Biochemist: The target is the NTR domain of mouse metalloproteinase inhibitor 1.

Target sequence: CSCAPPHPQTAFCNSDLVIRAKFMGSPEINETTLYQRYKIKMTKMLKGFKAVGNAADIRYAYTPVMESLCGYAHKSQNRSEEFLITGRLRNGNLHISACSFLVPWRTLSPAQQRAFSKTYSAGC

Starting binder: HKLSLKELFEKYADKEDVEMAMKGAELLVKYLGDKIKDSEFGEEDLVESIDGLNVSKEERAQMKAVKNIMVRMDDEDEEQALENLKKAAQ

In silico complex, binder last:
């Protein structure tokens, strides 16, 4: 998998959905489709209100199983840790990849946290 | 300054959605009050808890309307909304 590191403003603008969420364990693997899905608990939706009719329906983050196809491999076992997640919507489902801007929320500076919460939307 | 739960919903949603979410909040207290008053219960626990209930499609939608509004709130307002729900569950 080869992709440029995403610029945060660009990642926000190019994503269908930008959320804060917690990962709730190991992914469910579909060996037929070669997709997997991580159960998530969304705590905040920062972008995507118009595209998602029901925020309560966003319960998984889908990604390819194979890292060679840019599948995202979640490394942390901390179910309490909140992540900033950017992704695309396909048939109402959140899709993420290794190229998505996806980081622990607490690793963002206060300025970056404020940008994702407020200012980036104006710059699109 | 403190806002009521209805006032918090009104800040982030139109009248129809607020009406639905207010009924949903009443149902959350009725069916999930014991879970909600747990100090570790957070807004992210709502959907799974609602899905565990044996309730009508309409009641489930009303309760999920609370989630749909709360994810739009900034952190301070969300904390206040959750506090209001926890007080109602006491």
């Amino acid at each position: 998998c080869s992709c440029a590191p995403p610029h945060p403003q660009t990642a926000f603008c190019n994503s269908d959905l930008v959320i804060r969420a917690k990962f709730m364990g190991s992914p469910e693997i579909n060996e037929t489709t070669l997709y997997q899905r991580y159960k998530i608990k969304m705590t905040k939706m920062l972008k995507g209100f118009k595209a998602v009719g029901n925020a309560a329906d966003i319960r998984y983050a889908y990604t390819p199983v194979m890292e060679s196809l840019c599948g995202y491999a979640h490394k942390s076992q901390n179910r309490s840790e909140e992540f900033l997640i950017t992704g695309r919507l396909r048939n109402g489902n959140l899709h993420i990849s290794a190229c998505s801007f996806l980081v622990p929320w607490r690793t963002l500076s206060p300025a970056q946290q404020r940008a994702f919460s407020k200012t980036y939307s104006a710059g699109c | 300054h403190k806002l009521s739960l209805k006032e918090l919903f009104e800040k982030y949603a139109d009248k129809e959605d607020v009406e639905m979410a207010m009924k949903g909040a009443e149902l959350l207290v009725k069916y999930l009050g014991d879970k909600i008053k747990d100090s570790e219960f957070g807004e992210e626990d709502l959907v799974e808890s609602i899905d565990g209930l044996n309730v009508s499609k309409e009641e489930r939608a009303q309760m999920k309307a609370v989630k749909n509004i709360m994810v739009r709130m900034d952190d301070e307002d969300e904390e206040q909304a959750l506090e209001n729900l926890k007080k109602a569950a006491q």

Structural biologist: Every structure and binding effect here is a computed estimate, presumably reasonable but not measured.

Biochemist: Binder Glu78 forms a salt bridge with target Lys44. What does Glu78→Asn do?

Structural biologist: Predicted binding is essentially unchanged, so the starting design remains the current lead. Asn78 only grazes target Thr43 and Lys44, suggesting that this bridge contributes little.

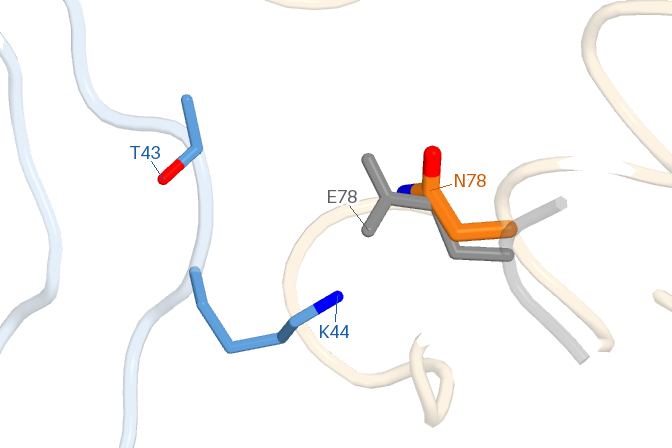
Glu78→Asn beside target Thr43 and Lys44, with the old side chain gray, the new one orange and target residues blue. Dashes in these pictures mark polar contacts in a single prediction; the text counts only contacts that most of the models share.

Biochemist: And Glu43→Phe, where the binder's glutamate just brushes target Met42 and Thr43?

Structural biologist: Computed binding goes down sharply. The mutant has no reliable placement on the target, perhaps because the ring is too bulky here.

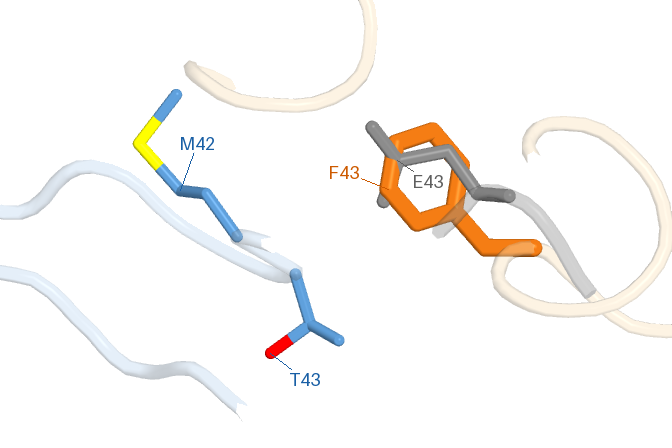
Glu43→Phe near target Met42 and Thr43.

Biochemist: Binder Glu48 makes salt bridges with target Lys39 and Lys41. How does Glu48→Gln fare?

Structural biologist: Predicted binding is weaker. Gln48 offers only a hydrogen bond to target Lys41, and binder Asp75 loses its bridge to target Lys44. The lysine pair probably prefers a negative charge to a neutral amide.

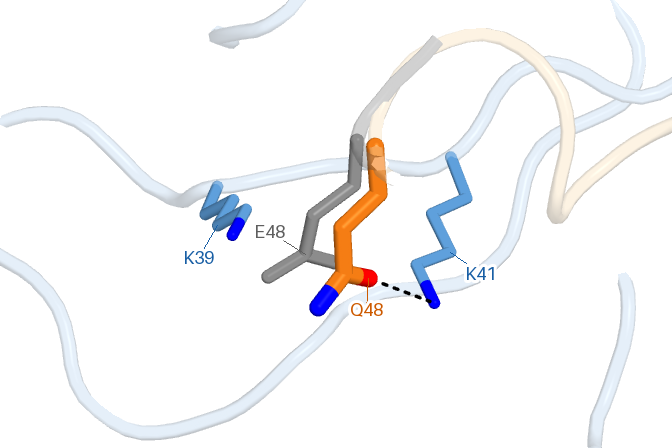
Glu48→Gln with target Lys39 and Lys41.

Biochemist: What about Glu43→Ile, at that light contact with target Met42 and Thr43?

Structural biologist: Predicted binding is slightly improved, and this becomes the current lead. Ile43 rests against target Thr43, plausibly suiting its methyl group, although binder Lys67 stops packing against target Ala56.

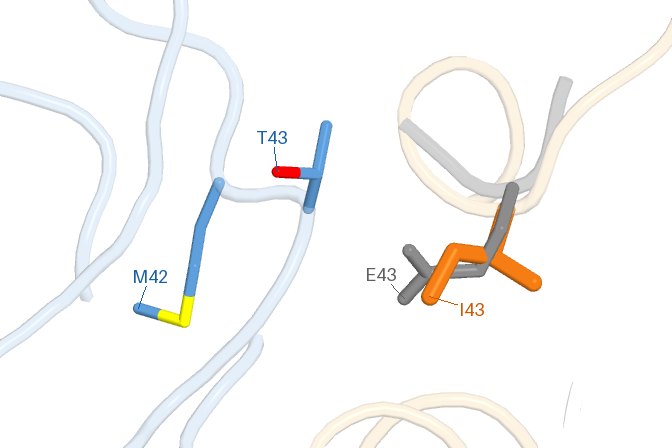
Glu43→Ile beside target Met42 and Thr43.

Biochemist: Binder Glu44 bridges to target Lys22 and lies against Lys41 and Thr43, while binder Glu48 pairs with target Lys39 and Lys41. What happens with Glu44→Leu/Glu48→Asp?

Structural biologist: The modelled interaction gets weaker. Leu44 touches the same residues without a salt bridge, and Asp48 bridges only to target Lys41. The binder shifts, gaining contacts through its Asp14, Asp17 and Asp51 but losing others through Ile43, Asp45 and Val47. Lost charge and shorter reach may both matter.

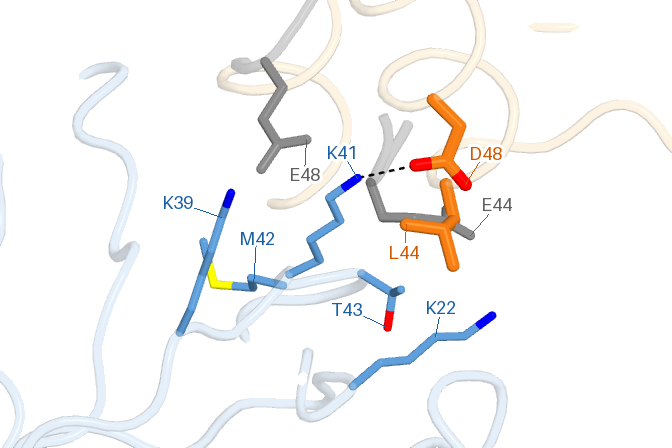
Glu44→Leu/Glu48→Asp among target Lys22, Lys39, Lys41 and Thr43.

Biochemist: Binder Val71 nestles against target Met42, Lys44 and Met45, with a backbone-to-backbone hydrogen bond to Met45. What does Val71→Tyr give?

Structural biologist: Computed binding goes down. Tyr71 contacts target Met42 and Thr43 and hydrogen-bonds to Asp57, but the backbone bond disappears, and binder Ile43 and Val47 lose their previous packing. The larger ring seems to disturb a close fit, despite new contacts elsewhere.

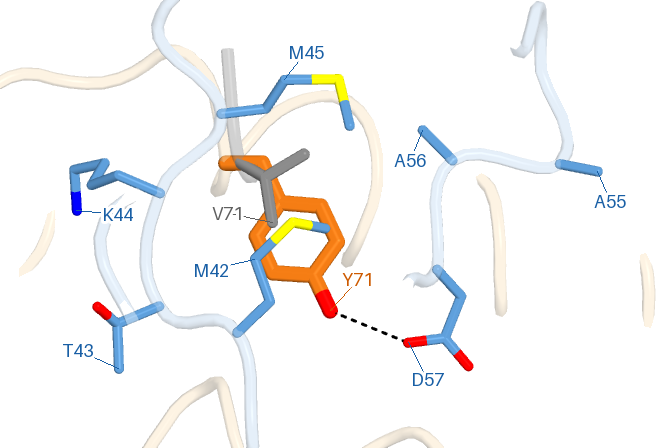
Val71→Tyr with target Met42, Thr43, Lys44, Met45 and Asp57.

Biochemist: How about Lys67→Phe/Glu78→Gln? Binder Lys67 hydrogen-bonds to the backbone of target Met42, and binder Glu78 pairs with target Lys44.

Structural biologist: Predicted binding is much stronger, so both replacements join Ile43 in the current lead. Phe67 lies against target Ala55 and Ala56, while Gln78 hydrogen-bonds to target Lys44 and the Thr43 backbone. Covering those alanines and removing a positive charge near a basic surface could explain the gain, but neither replacement is tested alone.

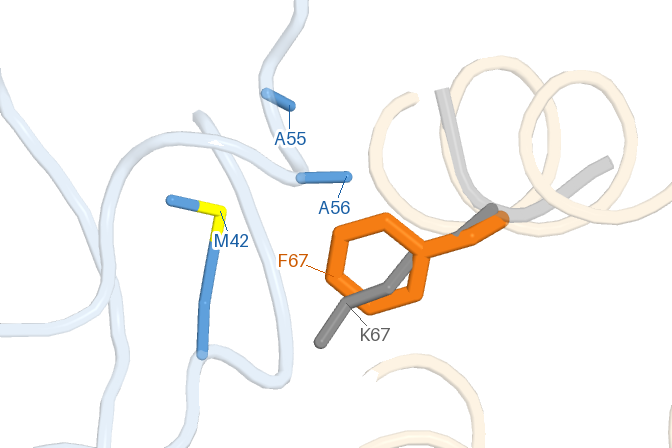
Lys67→Phe near target Met42, Ala55 and Ala56.

Biochemist: Take Glu48→Gln/Arg72→Val. Binder Glu48 bridges to target Lys39 and Lys41, and binder Arg72 leans on target Phe49.

Structural biologist: Computed binding stays about level, and the current lead stands. Gln48 hydrogen-bonds to target Lys41, Val72 scarcely reaches target Met45 and Phe49, and binder Gln78 loses its bond to target Lys44. These contacts don't explain why Gln48 is tolerated this time.

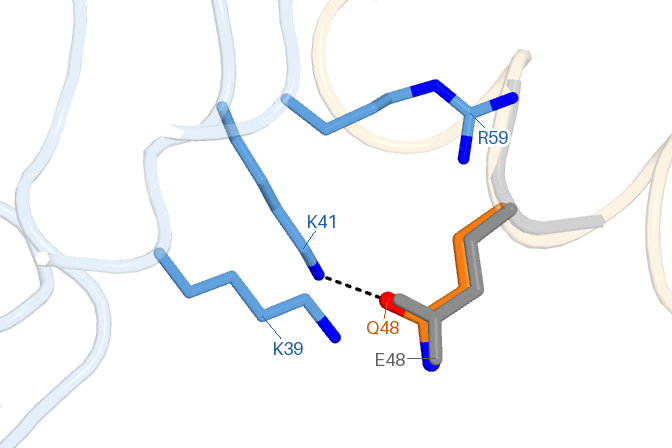
Glu48→Gln beside target Lys39, Lys41 and Arg59.

Biochemist: Binder Ile43 sits against target Thr43. What comes of Ile43→Tyr?

Structural biologist: Predicted binding is probably reduced. Tyr43 keeps that contact and adds a hydrogen bond to the threonine's backbone, but binder Glu44 loses packing against target Lys22. As with phenylalanine, a ring may be awkward here.

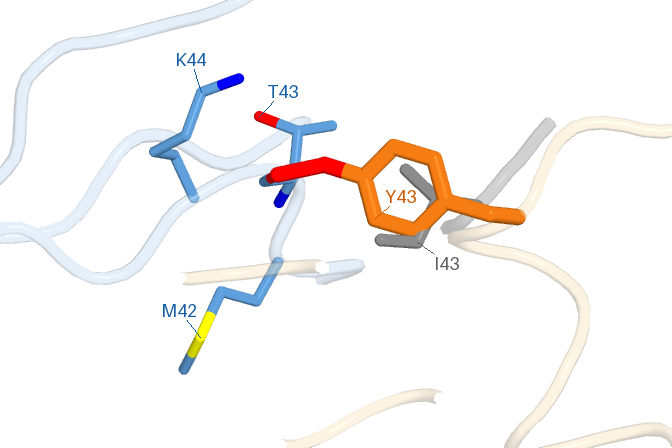
Ile43→Tyr with target Met42, Thr43 and Lys44.

Biochemist: And Val71→Asp? In the current lead, that valine touches target Lys44 and Met45 and retains the backbone bond.

Structural biologist: The modelled interaction gets far weaker, with no dependable bound arrangement. Burying a carboxylate against methionine and backbone is probably costly, even with a lysine nearby.

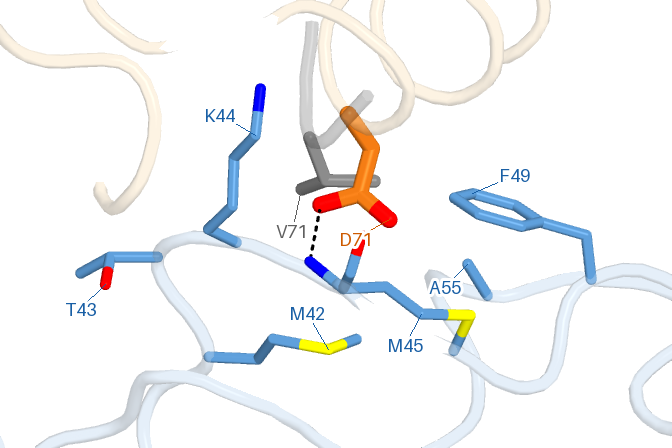
Val71→Asp amid target Met42, Lys44, Met45 and Phe49.

Biochemist: Binder Asn68 hydrogen-bonds to target Asn54 and the backbone of Ala55 and Ala56. What follows from Asn68→Leu?

Structural biologist: Computed binding goes down steeply. Leu68 touches target Asn54, but its side chain cannot hydrogen-bond, and binder Val47, Lys64 and Phe67 each lose contact with one of those alanines. The amide likely holds this region in register.

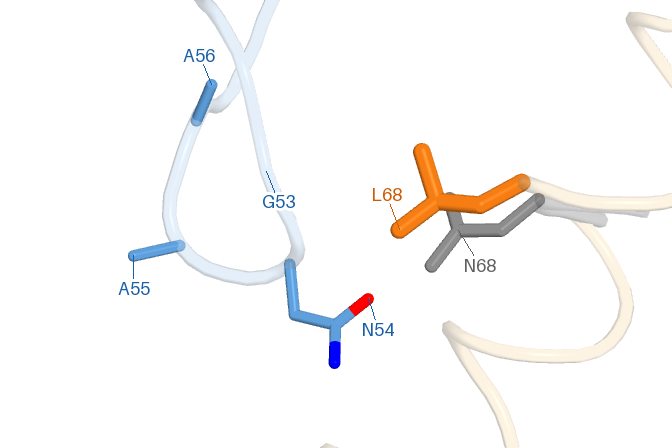
Asn68→Leu facing target Asn54, Ala55 and Ala56.

Biochemist: What about Ile43→Leu/Arg72→Trp, where the old binder residues meet target Thr43 and Phe49, respectively?

Structural biologist: Predicted binding hardly moves, so neither is kept. Trp72 spreads across target Met45, Leu46, Lys47 and Phe49, whereas Leu43 only skims target Thr43, and binder Gln78 loses its bond to target Lys44. Gains and losses may cancel, or both may be small.

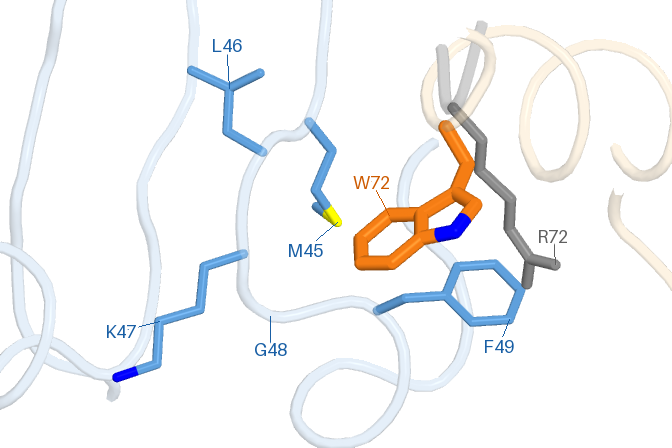
Arg72→Trp alongside target Met45 through Phe49.

Biochemist: Binder Glu44 contacts target Lys22, Lys41 and Thr43, forming a salt bridge with Lys22. How does Glu44→Trp compare?

Structural biologist: This mutant's predicted binding is weaker. Trp44 still meets target Lys41 and Thr43 but loses Lys22, and binder Asn68 no longer hydrogen-bonds to target Asn54. The missing charge is a likely cause, consistent with the Leu44 mutant.

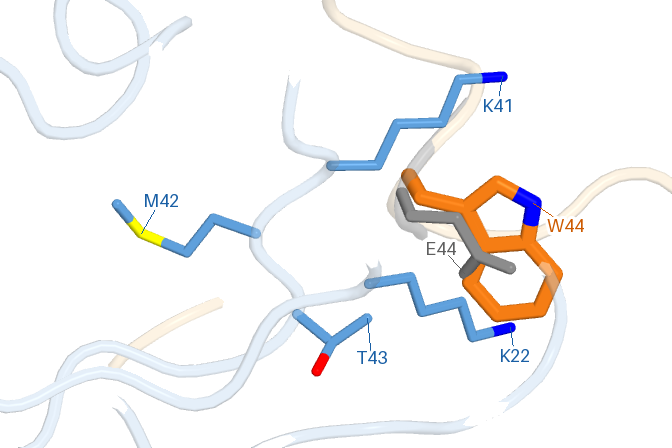
Glu44→Trp near target Lys22, Lys41 and Thr43.

Biochemist: And Ile43→Val, trimming the binder side chain that rests on target Thr43?

Structural biologist: Computed binding goes up, making this the current lead. Val43 touches the same threonine, so contacts alone don't explain the gain. A compact, beta-branched side chain may simply fit more easily.

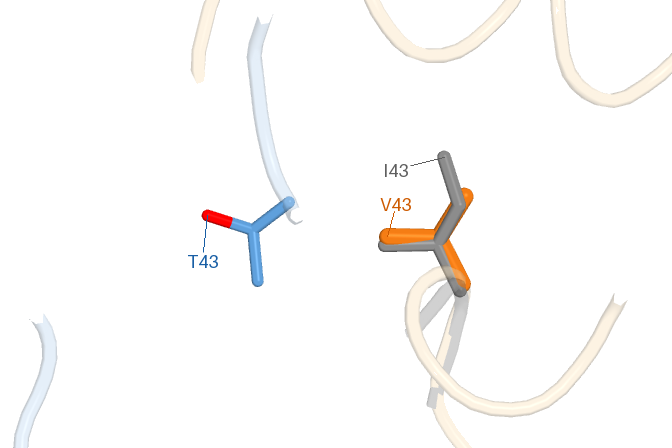
Ile43→Val against target Thr43.

Biochemist: Which design comes out best overall?

Structural biologist: The one carrying Glu43→Val/Lys67→Phe/Glu78→Gln, with a confidently modelled interface and far stronger predicted binding than the start.

Its sequence: HKLSLKELFEKYADKEDVEMAMKGAELLVKYLGDKIKDSEFGVEDLVESIDGLNVSKEERAQMKAVFNIMVRMDDEDQEQALENLKKAAQ

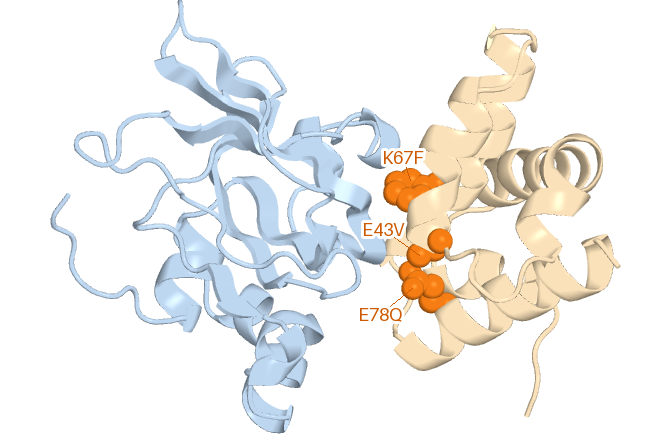
The final complex, with the target pale blue, the binder pale orange and side chains differing from the start as orange spheres.

Biochemist: So what does this target want from a binder?

Structural biologist: The predictions favor acids facing its basic residues. On the binder's third helix, Glu44 pairs with target Lys22, Asp45 with Lys41, Glu48 with Lys39 and Lys41, and Asp51 with Arg59. On the fifth, binder Asp75 meets target Arg20 and Lys44. Of these, only Glu44 and Glu48 are probed by replacement.

On the binder's fourth helix, they favor Asn68's amide for bonding to the target backbone, small nonpolar Val71 beside target Met45, and aromatic Phe67 over the target's alanines, at least together with binder Gln78. Binder position 43 does best with compact valine, while 72 appears tolerant. They disfavor rings at binder positions 43, 44 and 71, an acid at 71, leucine at 68 and, in most mutants, giving up the salt bridges at 44 or 48.